Student: What stands out at this site on PhnG, an alkylphosphonate cleavage complex subunit from Haloquadratum walsbyi?

Tutor: A methionine on one of its strands, flanked by phenylalanines in a hydrophobic patch. Bear in mind that every structure and outcome here is computed, not measured.

Student: Here is the target: MKYDDRNDRTIRFEQIAHAEIKTLETLANRVLATNPSLSVLQEPHPQLIMQQVTDPVEHQQFNLGEIVVTPAEVSINDAQGFAMYPGKQERAALSGAIIDAAVAGNHTHAEIIQNKLDTMDERRKQQRDETWSESQHTAVEFETMENEL

And the starting 74-residue minibinder: RPRVRVSVRRRRRSRRRRSRVELRAELGGYLVTVVVEARRPVDFAEALLAILRGSDDDFDPMRAVLEAFLALVR

Computed backbone of the complex, before any changes:
Amino acid sequence: MKYDDRNDRTIRFEQIAHAEIKTLETLANRVLATNPSLSVLQEPHPQLIMQQVTDPVEHQQFNLGEIVVTPAEVSINDAQGFAMYPGKQERAALSGAIIDAAVAGNHTHAEIIQNKLDTMDERRKQQRDETWSESQHTAVEFETMENEL
Amino acid sequence: RPRVRVSVRRRRRSRRRRSRVELRAELGGYLVTVVVEARRPVDFAEALLAILRGSDDDFDPMRAVLEAFLALVR
Repeated sequence: MKYDDRNDRTIRFEQIAHAEIKTLETLANRVLATNPSLSVLQEPHPQLIMQQVTDPVEHQQFNLGEIVVTPAEVSINDAQGFAMYPGKQERAALSGAIIDAAVAGNHTHAEIIQNKLDTMDERRKQQRDETWSESQHTAVEFETMENEL
Repeated sequence: RPRVRVSVRRRRRSRRRRSRVELRAELGGYLVTVVVEARRPVDFAEALLAILRGSDDDFDPMRAVLEAFLALVR
């Protein structure tokens, strides 16, 4: 079932895309320090992706939007890895592909890598929720509680 | 009755290299085109969709095109 497998890898694609670049590089370097077999299947070159709209009657074109992403693909010990990072970020994309390959191929560091990705992602989502809640409700509650004690 | 239609073209000379993938969708009477270069178009589309998920789903025609592509090739 593609959805179940896609969930894990699609979640990892998302985790990598929002991860701090230095963290991705550190994790990738830990994989590389084990001297794995490494092949670069797609070099990390930035790609501009344009969303164009065409009126099918008059055939006029205009850009609805655009995004720059950097994809990369590697093989680590014959396990394929892929990553995409927002913007012009060759090192982040390459590092992401290496750690995706490491997890997909059950590399020695695979569990450590996935746990780190999970922790960072949970932190990121929790901080966004807390910041929103604090800006609207929590500051008043903290003052009330402190005054009553 | 708008429907999303997806077409994929490969570069003629290099079947083992990156494919030029044109994703086309008819949305609201307009033809939306997204062009990417990918060695593995499915991985590319899934990773790109993962980046875009932080936006409002209903406002992003690129997400709609990518989702239709994935539904077609799976």

How do they meet?

Tutor: The binder's first helix covers that methionine, Met84, while its third strand pairs with the target strand around Gln52 and Thr54. Each trial makes swaps in the best binder so far, the template.

Student: Consider L31Y/E46D/A47T/L52F. Does it raise, lower or preserve binding?

Tutor: It lowers predicted binding sharply, leaving no reliable pose. Binder Ala47 sits against target Phe13, Phe82 and Met84, where threonine may be too bulky, and a shorter Asp46 might miss target Thr10. The strand swap at 31 or the larger ring at 52 could also contribute.

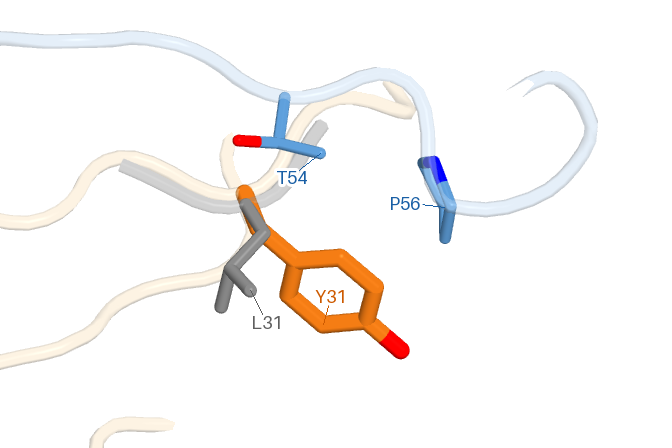
L31Y overlaid on the earlier pose near Thr54 and Pro56, with old side chains gray, new ones orange and target residues blue. Each close-up shows one of several predicted models, with close polar atoms joined by dashes; the text counts only contacts that most of the models share.

Student: Suppose I say L31T/V36I would impair recognition. True?

Tutor: Not true; predicted recognition improves, and this becomes the template. Thr31 keeps the backbone hydrogen bond to target Thr54, though Ile36 loses steady contact with target Ile49. Elsewhere, binder Glu46, Asp58 and Phe59 engage target Arg6, Gln51 and Glu66, respectively. Both new residues are beta-branched and suit strands, which may steady the paired edge.

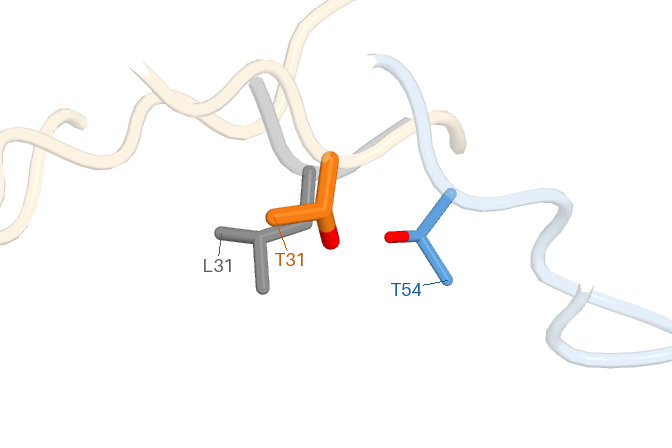
L31T beside target Thr54, with the old binder overlaid on the new pose.

Student: Is D43A/F44I/A50I/A64L expected to increase affinity?

Tutor: No; a large decrease is expected, with no convincing placement. Binder Asp43 loses the charge that pairs with target Arg6 and Arg9, and Phe44 loses the ring spanning target Ile49, Pro71, Phe82 and Met84. Either might be costly, as might crowding at 50.

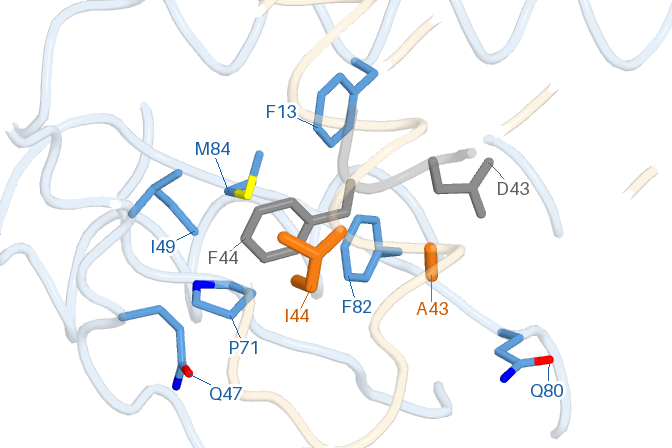
F44I and D43A among target Phe13, Ile49, Phe82 and Met84.

Student: What does V34E/E46W do to the interaction?

Tutor: It loosens it greatly in the prediction, and docking becomes uncertain. Binder Val34, which rests on target Gln51, gains a charge that may be hard to bury. Tryptophan at 46 adds bulk near target Phe13 and cannot form the salt bridge to Arg6.

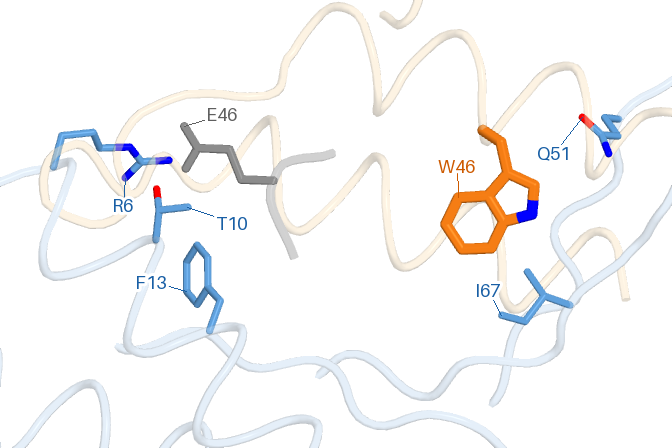
E46W overlaid on the earlier pose near target Arg6, Thr10 and Phe13.

Student: I only have budget for variants that improve binding. Does P61N/E67H qualify?

Tutor: It doesn't; predicted binding is flat, so the template stays. Binder position 61 only grazes target Gln51 and Leu64 with either residue, and 67 makes no lasting contact. Binder Glu46 loses its bridge to target Arg6, suggesting that pairing is dispensable.

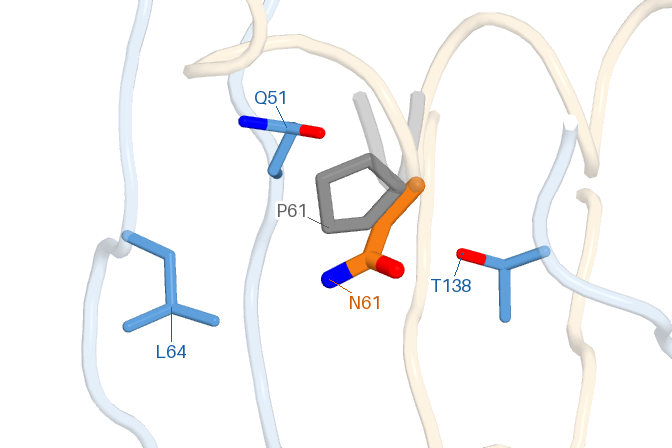
P61N near target Gln51 and Leu64.

Student: Relative to the template, is P2I/Y30H tighter or looser?

Tutor: Neither; computed affinity is about equal. Binder position 2 stays off the interface. His30 still lies on target Val53 and Pro56, giving up only tyrosine's contact with Asp55, so a smaller ring seems sufficient.

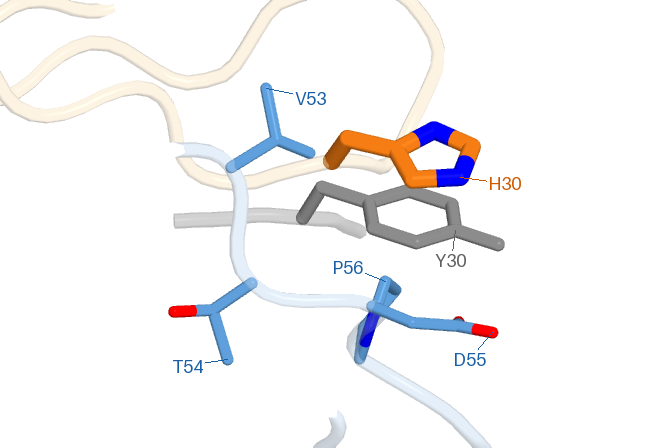
Y30H beside target Val53, Asp55 and Pro56.

Student: Take I51V/F59Y. Does binding rise, fall or hold?

Tutor: It is predicted to hold. Binder Val51 keeps target Met84 and Pro86 but no longer reaches Ala17 or Tyr85, while Tyr59 leaves target Gly65, Glu66 and Ile67. Those lost contacts appear to matter little.

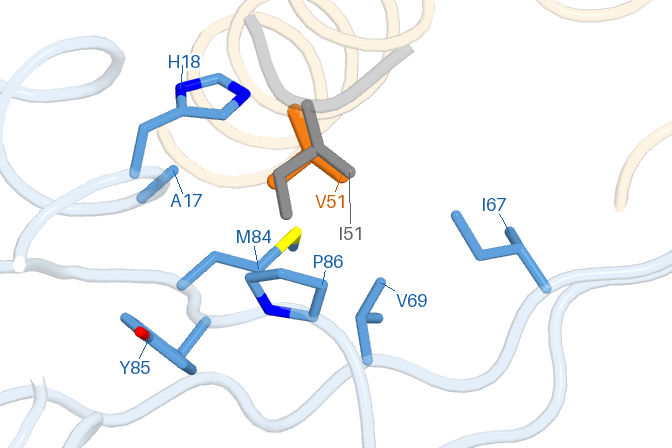
I51V near target Ala17, Met84, Tyr85 and Pro86.

Student: V42G/D43R/I51F/F59R would impair recognition. True?

Tutor: True, predicted recognition suffers badly. Binder position 43 trades its salt bridges for a positive charge beside target Arg9, a likely repulsion. Gly42 may also weaken the helix, and Arg59 makes no stable contact. Phe51 still covers target Met84 and Pro86 and reaches His18, so it is a less obvious suspect.

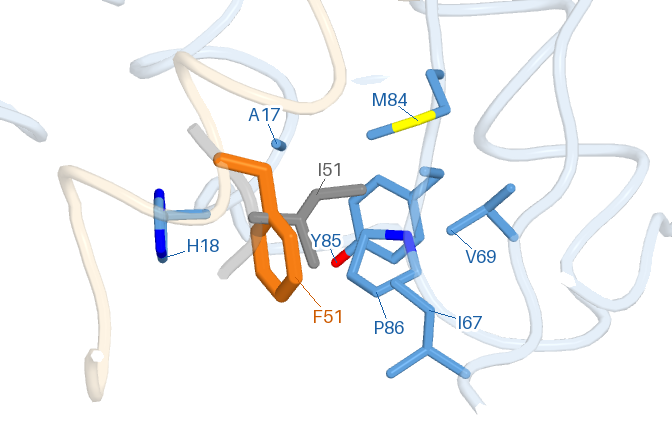
I51F near target Ala17, His18, Met84 and Pro86.

Student: Should P2S/R3P/R40N/E67R increase affinity?

Tutor: No; a decrease is expected. Of these binder positions, only Arg40 contacts the target, pairing with Glu73 and lying against Gln80. Neutral, shorter asparagine does neither. That is a plausible cause, although proline at 3 could disturb the binder's first strand.

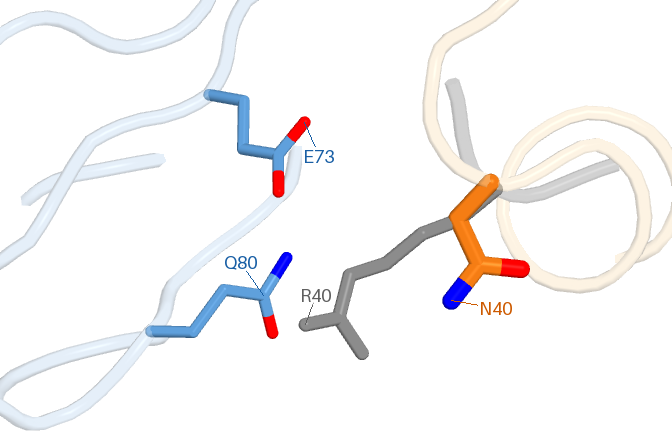
R40N near target Glu73 and Gln80.

Student: Say what V6S/A47K does to the interaction.

Tutor: It loosens the modelled interaction greatly. Binder position 6 is away from the target, but Lys47 puts a long, charged chain against target Phe13, Phe82 and Met84. Nearby, binder Asp43 loses target Arg9 and Phe82. I infer that this snug, oily spot prefers alanine.

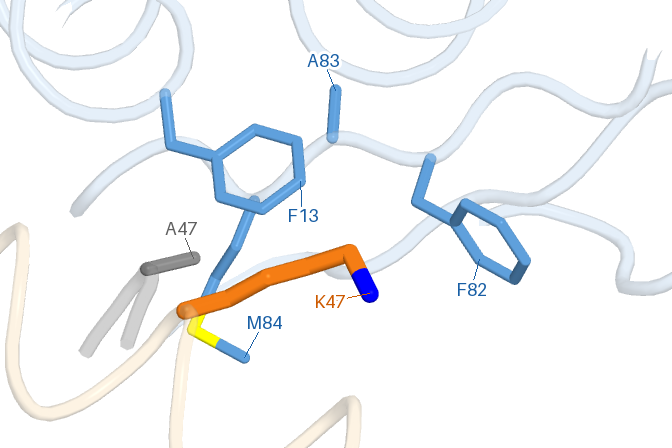
A47K against target Phe13, Phe82 and Met84.

Student: Would Y30H/V34Y earn a place in my budget?

Tutor: It wouldn't; predicted binding goes down. Binder Tyr34 gains a hydrogen bond to target Gln51, but the pose shifts and binder Asp58 loses its backbone bond to that same glutamine. His30 was tolerated earlier, so tyrosine's bulk is the likelier cause.

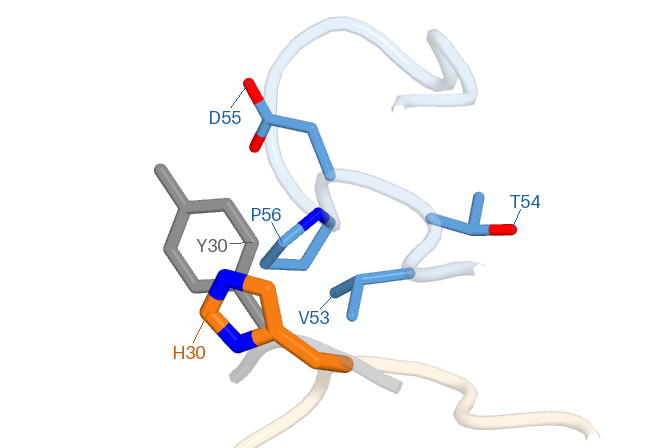
Y30H near target Val53 and Pro56.

Student: Is R3K/L48S/F59K/E67V a tighter or looser binder than the template?

Tutor: Far looser by prediction, without a trustworthy pose. Binder Leu48 lies on target Met84, and serine removes that hydrophobic cover, perhaps weakening the binder's core too. Lys59 replaces a ring lying on target Ile67, though losing that contact was harmless earlier. Positions 3 and 67 of the binder were not engaging the target.

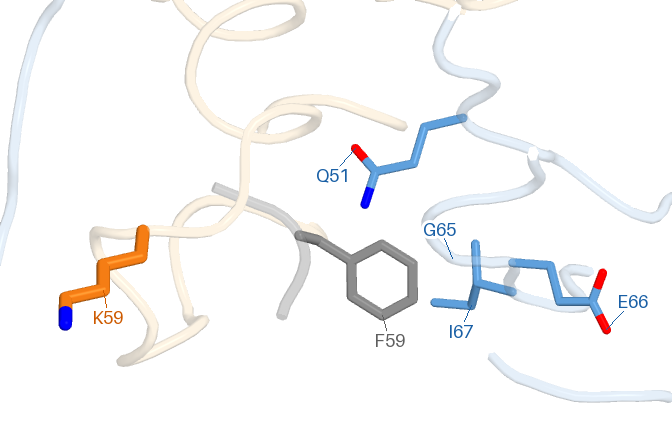
F59K overlaid on the earlier pose near target Gly65, Glu66 and Ile67.

Student: Consider Y30L/A50G/R53E/D58I. Where does binding go?

Tutor: Up, in the prediction, making this the new template. Binder Arg53 had no steady partner, whereas Glu53 forms salt bridges with target Arg124 and Arg128 and a backbone hydrogen bond to His18, despite sitting near negative Glu14. Gly50 sheds packing on target Phe13, perhaps letting the helix settle closer. Leu30 keeps target Val53, and Ile58 keeps the backbone bond to Gln51. The new charge pairing is an attractive explanation, but no variant isolates it.

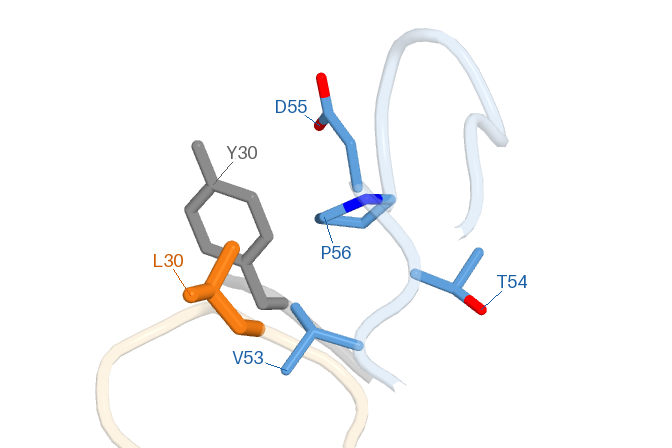
Y30L beside target Val53, Asp55 and Pro56.

Student: S14D/S55A would impair recognition. True?

Tutor: Not true; predicted recognition stays steady. Both are binder loop positions with no regular target contact before or after, and the template is unchanged.

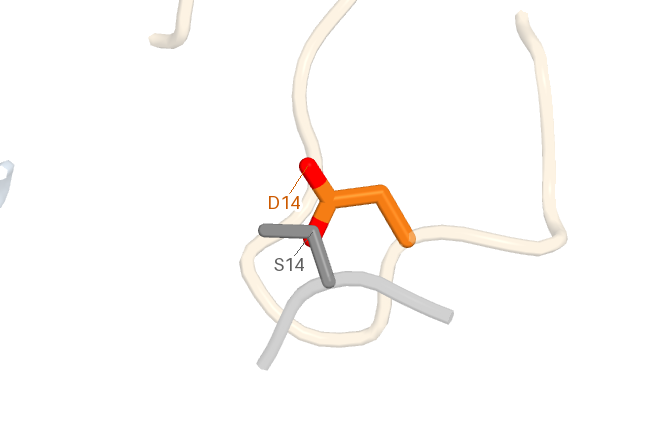
S14D, with no target residue close enough to draw.

Student: Is R16Q/R40D/A47K/G50T expected to raise affinity?

Tutor: No; a steep drop is expected, and no dependable pose emerges. Binder Asp40 would face target Glu73 with like charge, Lys47 again intrudes on the hydrophobic patch, and Thr50 adds bulk near target Ala17. Arg16 only brushed target Leu41, so it probably matters least.

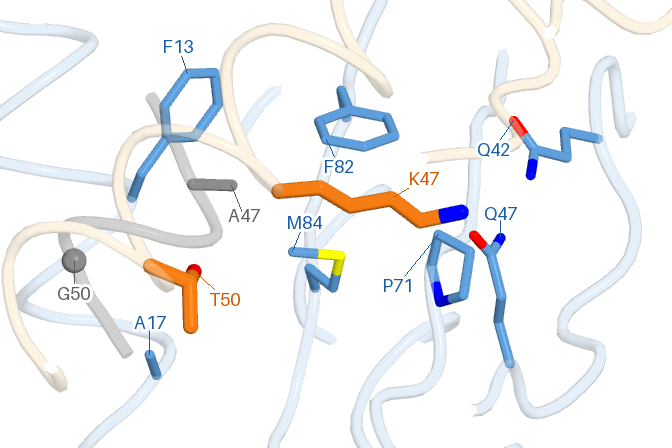
A47K and G50T overlaid on the earlier pose near target Phe13, Ala17, Phe82 and Met84.

Student: And what does V34I/F44V/E46T/A47V do?

Tutor: It greatly loosens the predicted interaction. Binder Val44 retains target Met84 but loses Gln47, Ile49 and Pro71. Thr46 loses target Phe13, and Ile34 only skims Gln51. Val47 keeps alanine's partners but may push the helix outward, which would fit binder Asp43 losing target Arg9.

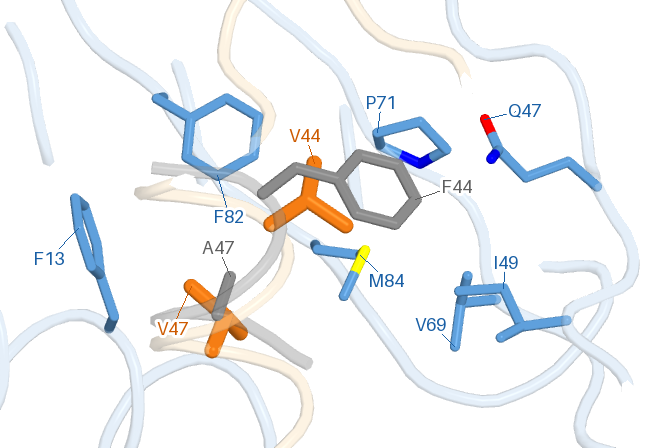
F44V and A47V among target Phe13, Ile49, Pro71, Phe82 and Met84.

Student: Which design comes out best overall?

Tutor: The one carrying L31T/V36I plus Y30L/A50G/R53E/D58I, with a confidently modelled interface and far better predicted binding than the start.

Its sequence is: RPRVRVSVRRRRRSRRRRSRVELRAELGGLTVTVVIEARRPVDFAEALLGILEGSDDIFDPMRAVLEAFLALVR

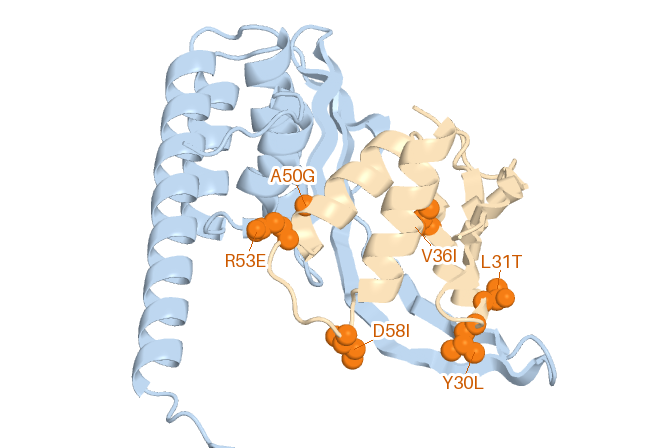
The whole final complex, target pale blue and binder pale orange, with side chains that differ from the start as orange spheres.

Student: So what does this target want from a binder?

Tutor: The predictions favor a helix on the hydrophobic patch around target Met84, with a large ring at binder 44, alanine at 47, aliphatic residues at 48 and 51, and something tiny at 50. Alongside it, they favor a strand whose Thr31 and Thr33 pair through the backbone with target Thr54 and Gln52, with a compact valine at 34 and Met62 from the second helix resting on target Ile49 and Ile67.

Around the rim they favor complementary charges: binder Asp43 for target Arg9, Arg39 and Arg40 for Glu73, and Glu53 for Arg124 and Arg128. Binder positions 30, 59 and 61 look more forgiving. Since the swaps came in groups, individual preferences remain inferences, but the predictions argue against reversing the charge at 40 or 43, shrinking 44, making 48 polar, or putting bulk or charge at 34 or 47.